An isoleucine on a strand, with acidic side chains nearby, is the landmark of this site on a DUF1036 domain-containing protein from Alphaproteobacteria. Much of the remaining surface is made of loops rich in glycine, proline and threonine.

The target sequence: MRALIAALTLAAAPAQAERLHFCWVGEAGFTMTGSMVVPDDRLDGGIVTEEDVTAFAIVGYRDGRQVGKWSLREMEPETSWVLTFDSEAMEFVMPGTSESQAWNANGAVNDCGNPGFGFNAGNGGQDVCVDGVFEYDSTIEPTTPLPASRAAVDPLCCGRELIG

The starting design, a helical minibinder of 78 residues: MSRPPTLRDLQEMVEEIRREALRGGMSREDFDRLLGEAGREVRATTTEAERRNREALMRVIAEGLRDLRARVRRILRR

Structure prediction before any mutation:
């Protein structure tokens, strides 16, 4: 009986999904850290969409002070939720010709709520929404790469990439 | 079979089209509007199957960018 319990516990231990981390650096002192969980079989060099993501969380900062956060646990029917990730490149798709990312923020449809936080990447740029206000001072070029990896990031996105 | 464009190739295409538009006298605001229209058309005409397939998605976006370039050039001639 004890051997069977130990065997079942070991068989259930392997995770079948990966947590990916990313750090976004905007203008005007805005940054955002995030993570998402994607099933291993979706990290196959294809395109990961919001339907594949089983957990997602972002935290926004202004000059190192937290200004908001959002996660899938806060999803509601009217929530804008669009995600497109290239698992071969390990980057979010951001070519600038289509709305490729709407994480609780889409200026054509709704805002991020108040209190609230969100991120949008599309034809006008990449920027954040804080407490129902799109922070257009945070906007960076729409094609700016946003990689993600299994490596955990600094909570404030303060790595060497902040200079680049 | 031609190789599909990479994500980097598509990003470079956008920047090249932007430079051509601005050099030809188009305002930044007008270019951004055209880019937005192109992006919305790509999204509206991309099937779910195409969206989920990397090669197909990159090709559909590249087609949209070629159409955008042609539209920019038509505007700049007038």
């Amino acid at each position: 009986m004890r051997a069977l319990i130990a065997a079942l516990t070991l068989a259930a231990a392997p995770a079948q999904a990966e947590r990916l981390h990313f750090c976004w650096v905007g203008e005007a002192g805005f940054t955002m850290t995030g993570s998402m969980v994607v099933p291993d079989d979706r990290l196959d060099g294809g395109i990961v969409t919001e339907e594949d993501v089983t957990a997602f969380a972002i935290v926004g900062y202004r000059d190192g002070r937290q200004v908001g956060k959002w996660s899938l646990r806060e999803m509601e029917p009217e929530t804008s939720w669009v995600l497109t990730f290239d698992s071969e490149a390990m980057e979010f798709v951001m070519p600038g010709t289509s709305e490729s990312q709407a994480w609780n923020a889409n200026g054509a449809v709704n805002d991020c709520g108040n209190p609230g936080f969100g991120f949008n990447a599309g034809n006008g740029g990449q920027d954040v929404c804080v407490d129902g206000v799109f922070e257009y001072d945070s906007t960076i070029e729409p094609t700016t790469p946003l990689p993600a990896s299994r490596a955990a990031v600094d909570p404030l996105c303060c790595g060497r990439e902040l200079i680049g | 079979m031609s190789r599909p464009p990479t994500l980097r190739d598509l990003q470079e295409m956008v920047e090249e089209i932007r430079r051509e538009a601005l050099r030809g006298g188009m305002s930044r605001e007008d270019f951004d509007r055209l880019l937005g229209e192109a992006g919305r058309e790509v999204r509206a005409t991309t099937t779910e199957a195409e969206r989920r397939n990397r090669e197909a998605l990159m090709r559909v976006i590249a087609e949209g960018l070629r159409d955008l370039r042609a539209r920019v050039r038509r505007i700049l001639r007038r």

That isoleucine, target I47, lay against the binder's fourth helix, while binder arginines paired with target carboxylates such as E50, D86, E88 and E141. Every structure and outcome here reflects a computed view of the interface, not a laboratory measurement. Each design was compared with the reference, meaning the best design up to that point.

## Design 1: Q11→W/R54→S

With Q11→W/R54→S, the binder was predicted to hold the target less firmly. Binder Q11 had rested against target T143, while R54 had covered G46 and I47 and formed salt bridges with D86 and E88. Serine has neither arginine's reach nor its charge, but the variant had no reliable pose, and either substitution could have been responsible.

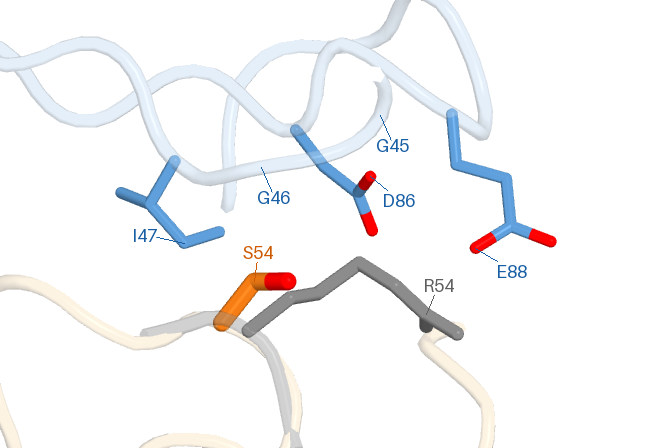
R54→S laid onto the reference pose, with the old side chain gray, the new one orange, and target residues including I47, D86 and E88 blue. Only one of the repeated predictions is pictured each time, with dashes for its possible hydrogen bonds; the description keeps to bonds found in a majority of the models.

## Design 2: R51→V

R51→V was worth a look because it impaired predicted binding. R51, on the binder's third helix, had made a salt bridge with target E50. The variant could not be placed with confidence, plausibly because a short, uncharged valine has nothing to offer a carboxylate.

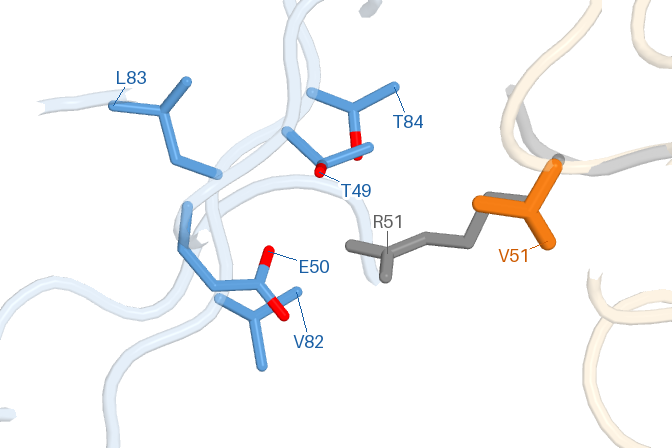
R51→V overlaid on the reference pose, near target T49, E50 and T84.

## Design 3: G36→A/G39→R

Where G36→A/G39→R was made, predicted affinity slipped. Both glycines sat on the second helix, G36 grazing target N123 and G39 grazing T97 and S98. Added side chains may have crowded these loops, although no dependable structure showed which substitution mattered.

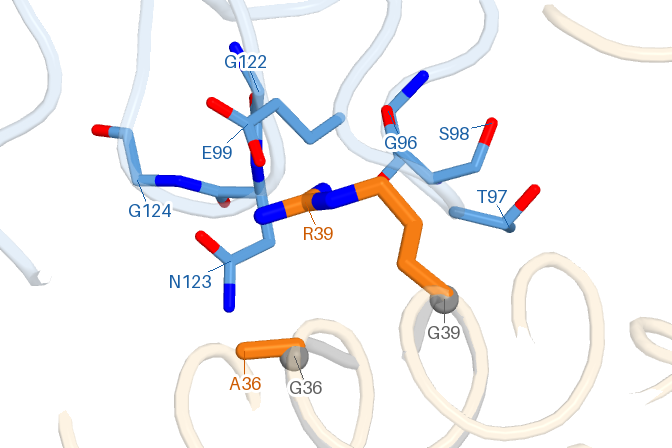
G36→A/G39→R on the reference pose, with target T97, S98 and N123.

## Design 4: Q11→V/R28→K

The computed outcome of Q11→V/R28→K was a loss of binding. Binder Q11 had lain against target T143, and R28 had paired with E141. Valine is shorter than glutamine and less comfortable in a helix, while lysine keeps arginine's charge with less reach. The new pose was uncertain, and the effects could not be separated.

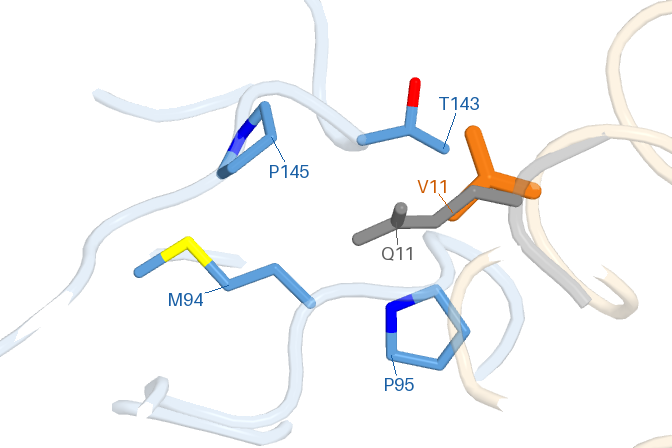
Q11→V set on the reference pose, beside target P95, T143 and P145.

## Design 5: R54→Y

The R54→Y variant was predicted to engage the target less strongly than the reference did. On the fourth helix, R54 had combined packing against target I47 with salt bridges to D86 and E88. No convincing pose emerged for tyrosine, which can pack but carries no positive charge, suggesting that this acidic patch needed the charge.

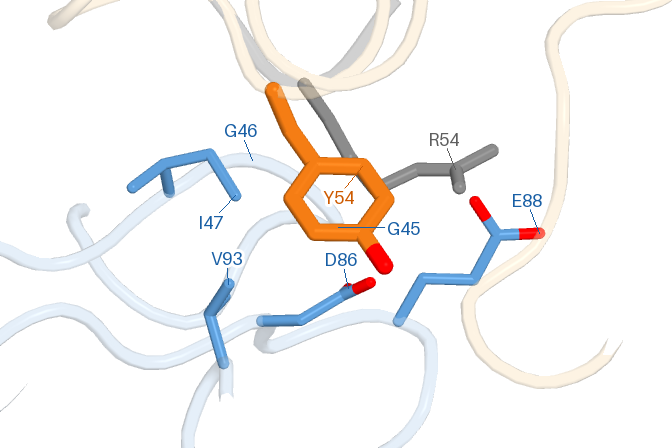
R54→Y placed on the reference pose, among target I47, D86, E88 and V93.

## Design 6: D32→Q/L57→S

With D32→Q/L57→S, the modelled binder held the target less firmly. Binder D32 had only brushed target N123, whereas L57 had sat against I47. Trading that hydrophobic contact for a small polar serine seemed the likelier cost, but the paired change and its unresolved pose left the question open.

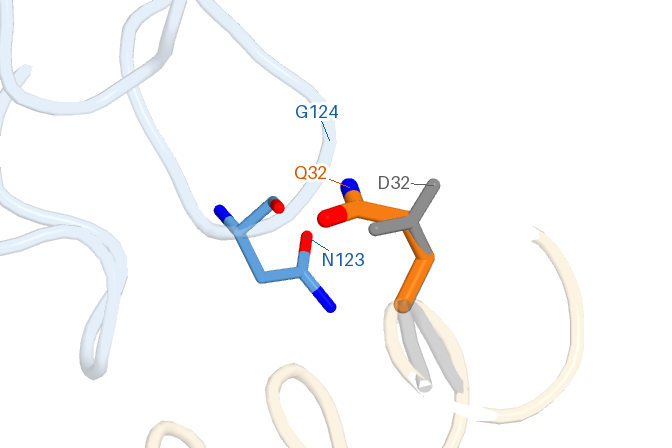
D32→Q laid onto the reference pose, near target N123 and G124.

## Design 7: Q11→W

Q11→W on its own deserved a look because it weakened predicted binding. Glutamine on the first helix had packed against target T143, and the tryptophan variant found no trustworthy placement. Its large, rigid indole may have fitted poorly between the target loops.

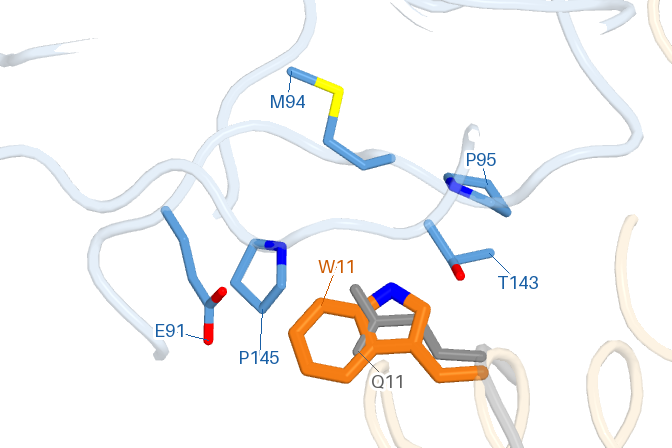
Q11→W with target E91, M94, P95, T143 and P145.

## Design 8: R18→K

Where R18→K was made, predicted affinity climbed. Arginine on the first helix had formed a salt bridge with target E141, and lysine kept it. The smaller charged group may have suited the spacing, but the contacts alone did not explain the gain. K18 was carried forward in the new reference.

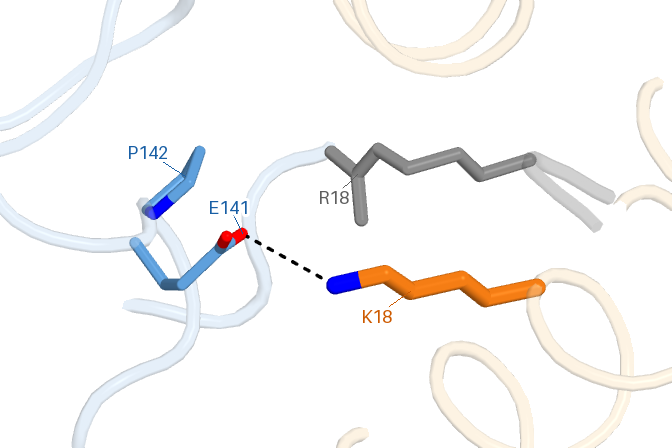
R18→K beside target E141 and P142.

## Design 9: R51→M

The predicted outcome of R51→M was a large loss of binding. In the new reference, binder R51 paired with target E50 and also hydrogen-bonded to T84 and the backbone of L83. Methionine keeps much of the length but can make none of those bonds, and it gave no reliable pose. Together with the valine result, this pointed to arginine's charged tip as the important part.

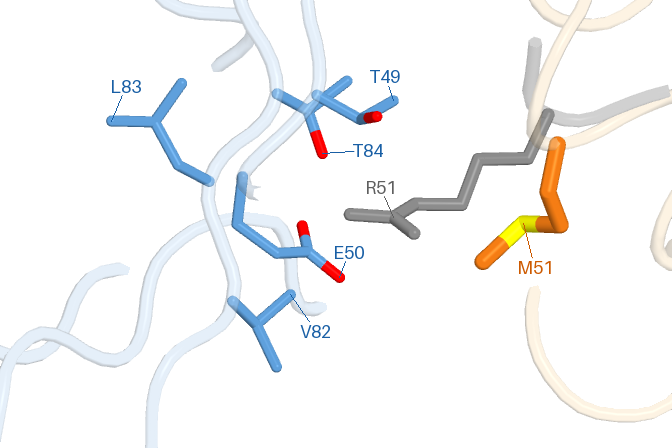
R51→M on the reference pose, facing target E50, L83 and T84.

## Design 10: L57→A

The L57→A variant engaged the target far less strongly than the reference in the prediction. Leucine had packed against target I47, and with alanine the binder's position became uncertain. Alanine is well suited to helices, so the likely problem was a methyl group too short to reach its hydrophobic partner.

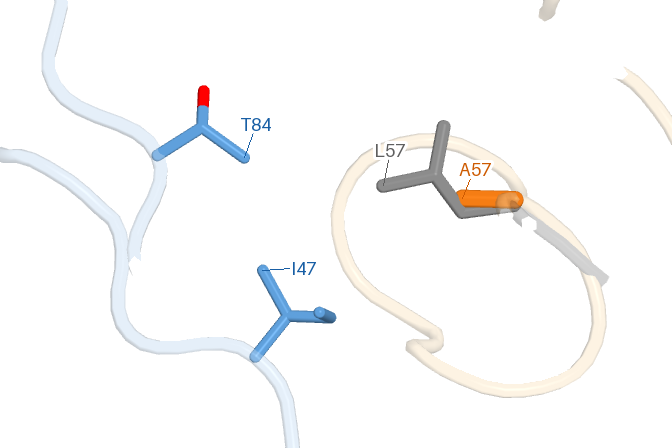
L57→A overlaid on the reference pose, with target I47 and T84.

## Design 11: L35→F

With L35→F, the binder was expected to hold the target much less firmly. L35, on the second helix, had made only glancing contact with target G96 and P142, yet the variant lacked a credible pose. A light contact need not mean spare room, and the ring may have crowded the loops or the binder's own helices.

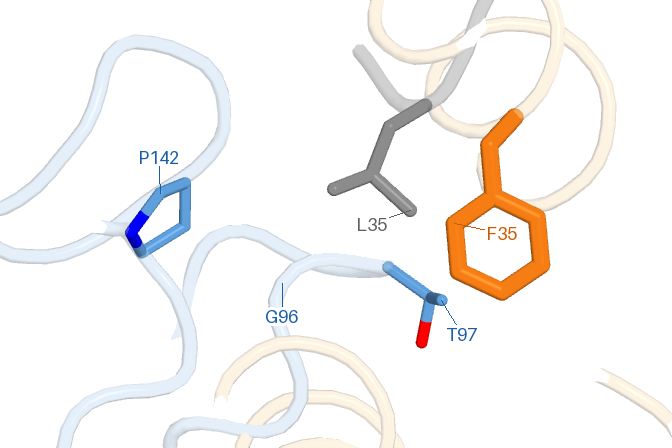
L35→F set on the reference pose, near target G96, T97 and P142.

## Design 12: Q11→Y/M58→F

Q11→Y/M58→F was worth a look because it greatly improved predicted binding. In the reference, binder Q11 had only skimmed target E91, T143 and P145. Tyrosine packed against M94, P95, T143 and P145 and hydrogen-bonded to the backbone of F92 and M94. On the fourth helix, F58 turned methionine's faint contacts with target I47, D86 and V93 into close packing.

Both rings appeared to fill loosely occupied space, so neither could take sole credit. The gain came even though binder E15 now lay near the like charge of target E141. Both substitutions joined K18 in the reference.

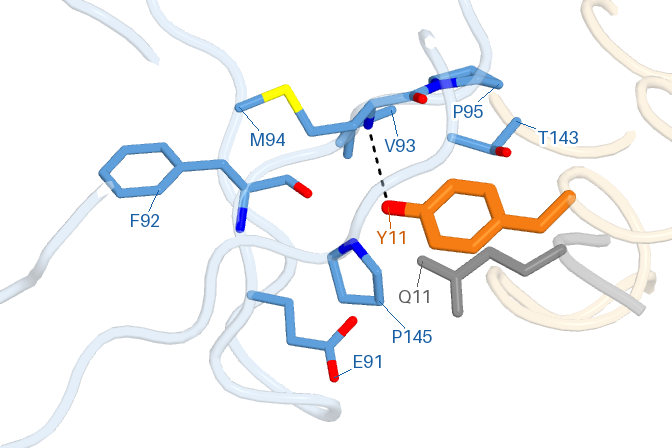
Q11→Y among target F92, M94, P95, T143 and P145.

## Design 13: R54→Y

Where R54→Y was made in this newer reference, computed affinity fell sharply. Binder R54 had still been lying against target I47 and pairing with D86 and E88, and tyrosine again left the pose unresolved. Better packing elsewhere apparently could not replace those salt bridges.

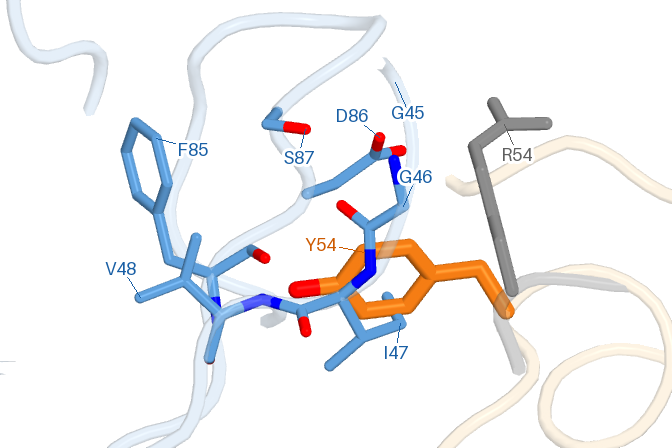
R54→Y laid onto the reference pose, with target G46, I47 and D86.

## Design 14: L35→K/R52→E

The modelled outcome of L35→K/R52→E was a large loss of binding. Binder L35 had by now settled against target G96 and P142. R52, though close to target R42, had hydrogen-bonded to T49 and formed salt bridges with E51 and D52. Putting a charge into a nonpolar contact could have hurt, as could facing acids with an acid, and there was no dependable pose to tell them apart.

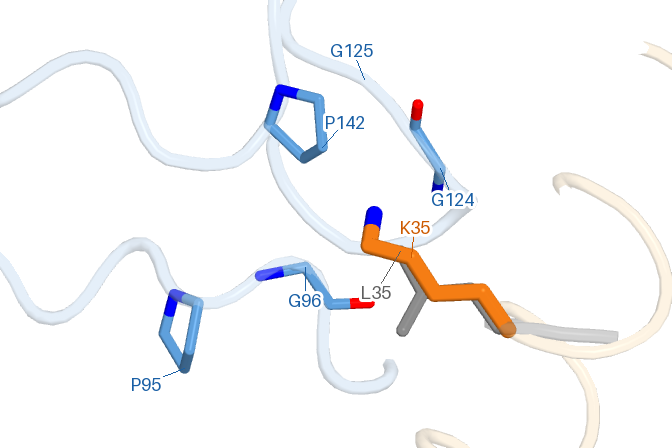
L35→K on the reference pose, near target P95, G96 and P142.

## Design 15: I61→G

The I61→G variant was predicted to engage the target far less strongly than the reference did. Isoleucine had packed against target P95 and T97, while glycine kept only a trace of contact with T97. Binder F58 also lost its packing on target I47. Removing the side chain probably left a gap, and glycine may have loosened the fourth helix too.

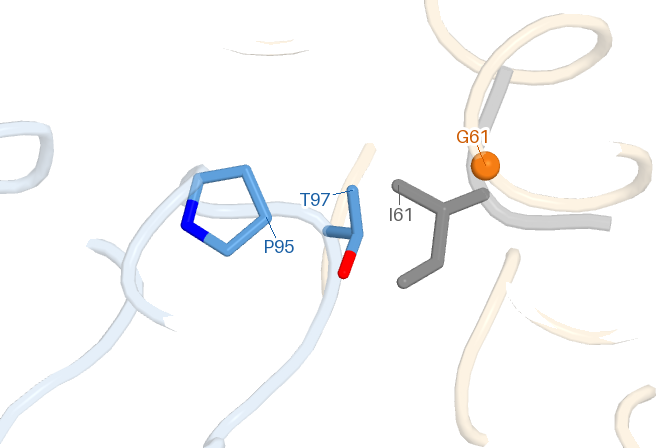
I61→G opposite target P95 and T97.

## Design 16: L57→M

With L57→M, the binder's predicted hold on the target was much weaker. Leucine's partner had again been target I47, and the methionine variant could not be positioned reliably. Since alanine had also lost ground, hydrophobicity alone seemed insufficient, and leucine's branched shape probably mattered.

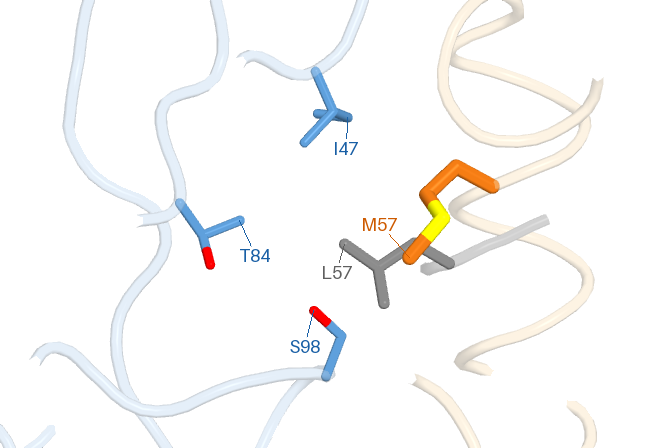
L57→M placed on the reference pose, with target I47, T84 and S98.

## Design 17: Y11→R

Y11→R merited a look because it improved predicted binding. Arginine gave up tyrosine's contacts with target F92, M94 and P95 but still packed against T143 and P145, adding a salt bridge with E91 and a hydrogen bond to the T143 backbone. Around target E141, both the unfavorable approach of binder E15 and the salt bridge from binder R28 disappeared.

A long side chain with a polar tip seemed to suit position 11, which would explain why tyrosine and arginine fitted where tryptophan apparently did not. R11 was carried forward.

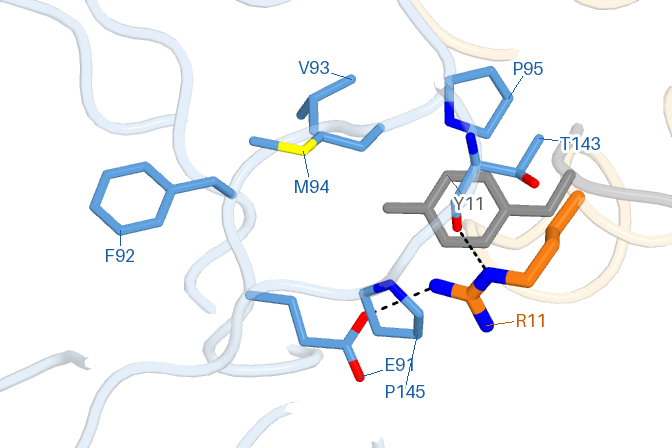
Y11→R among target E91, M94, P95, T143 and P145.

## Design 18: R52→Q

Where R52→Q was made, predicted affinity dropped steeply. In this reference, binder R52 had only light contact with target I47, T49 and E51. Glutamine made no lasting contact, the pose shifted, and binder R11 lost its packing against target T143. Such slight contacts hardly explained so large a loss, though a positive charge near this acidic region may have helped orient the binder.

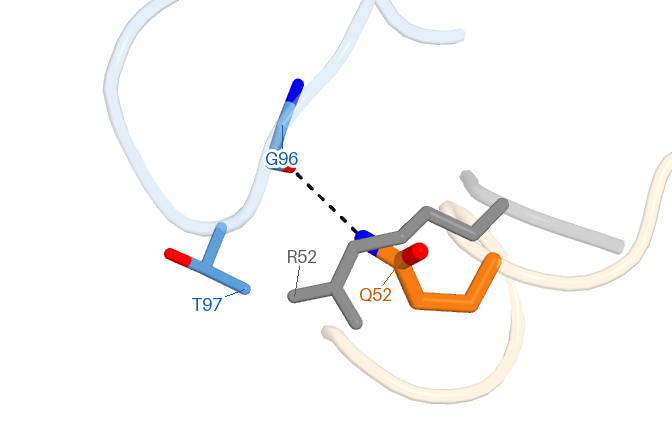
R52→Q with the old binder laid onto the new pose, showing target G96 and T97.

## The best design and what the target favored

Design 17 was the best overall, with far stronger predicted binding than the start and a confidently modelled interface. It differed from the start by Q11→R/R18→K/M58→F.

Its sequence: MSRPPTLRDLREMVEEIKREALRGGMSREDFDRLLGEAGREVRATTTEAERRNREALFRVIAEGLRDLRARVRRILRR

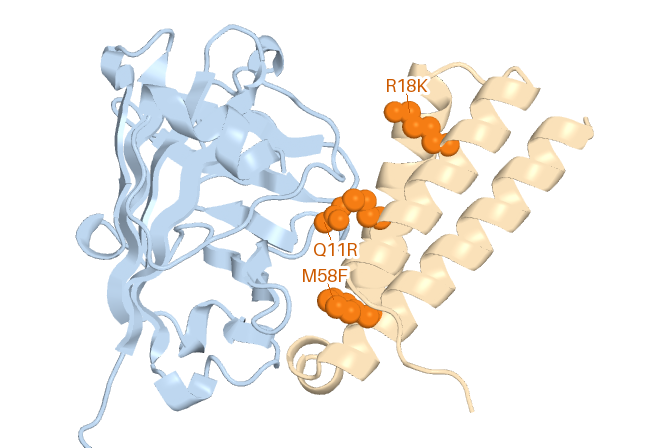
The whole final complex, with the target pale blue, the binder pale orange, and binder R11, K18 and F58 as orange spheres.

The predictions favored positive side chains facing the target's acids: binder R11 at E91, K18 at E141, R51 at E50, and R54 at D86 and E88. Lysine did better than arginine at position 18, while the arginines at 11, 51 and 54 supplied packing or hydrogen bonds as well as charge. Binder R52 was also worth keeping despite its sparse contacts.

They also favored closely fitted hydrophobic side chains on the fourth helix, with binder L57 against target I47 and I61 against the loop around G96. Binder F58 packed on target D86 and V93, although its benefit was never tested alone. On the second helix, leucine remained the preferred residue at position 35.

The changes to avoid, by these predictions, were removing the positive charge at binder positions 51, 52 or 54, shrinking or reshaping L57, stripping the side chain from I61, and placing tryptophan at 11 or phenylalanine at 35. Enlarging G36 and G39 together was also disfavored. The target appeared to want long, basic side chains at its carboxylates and nonpolar ones of just the matching shape between them.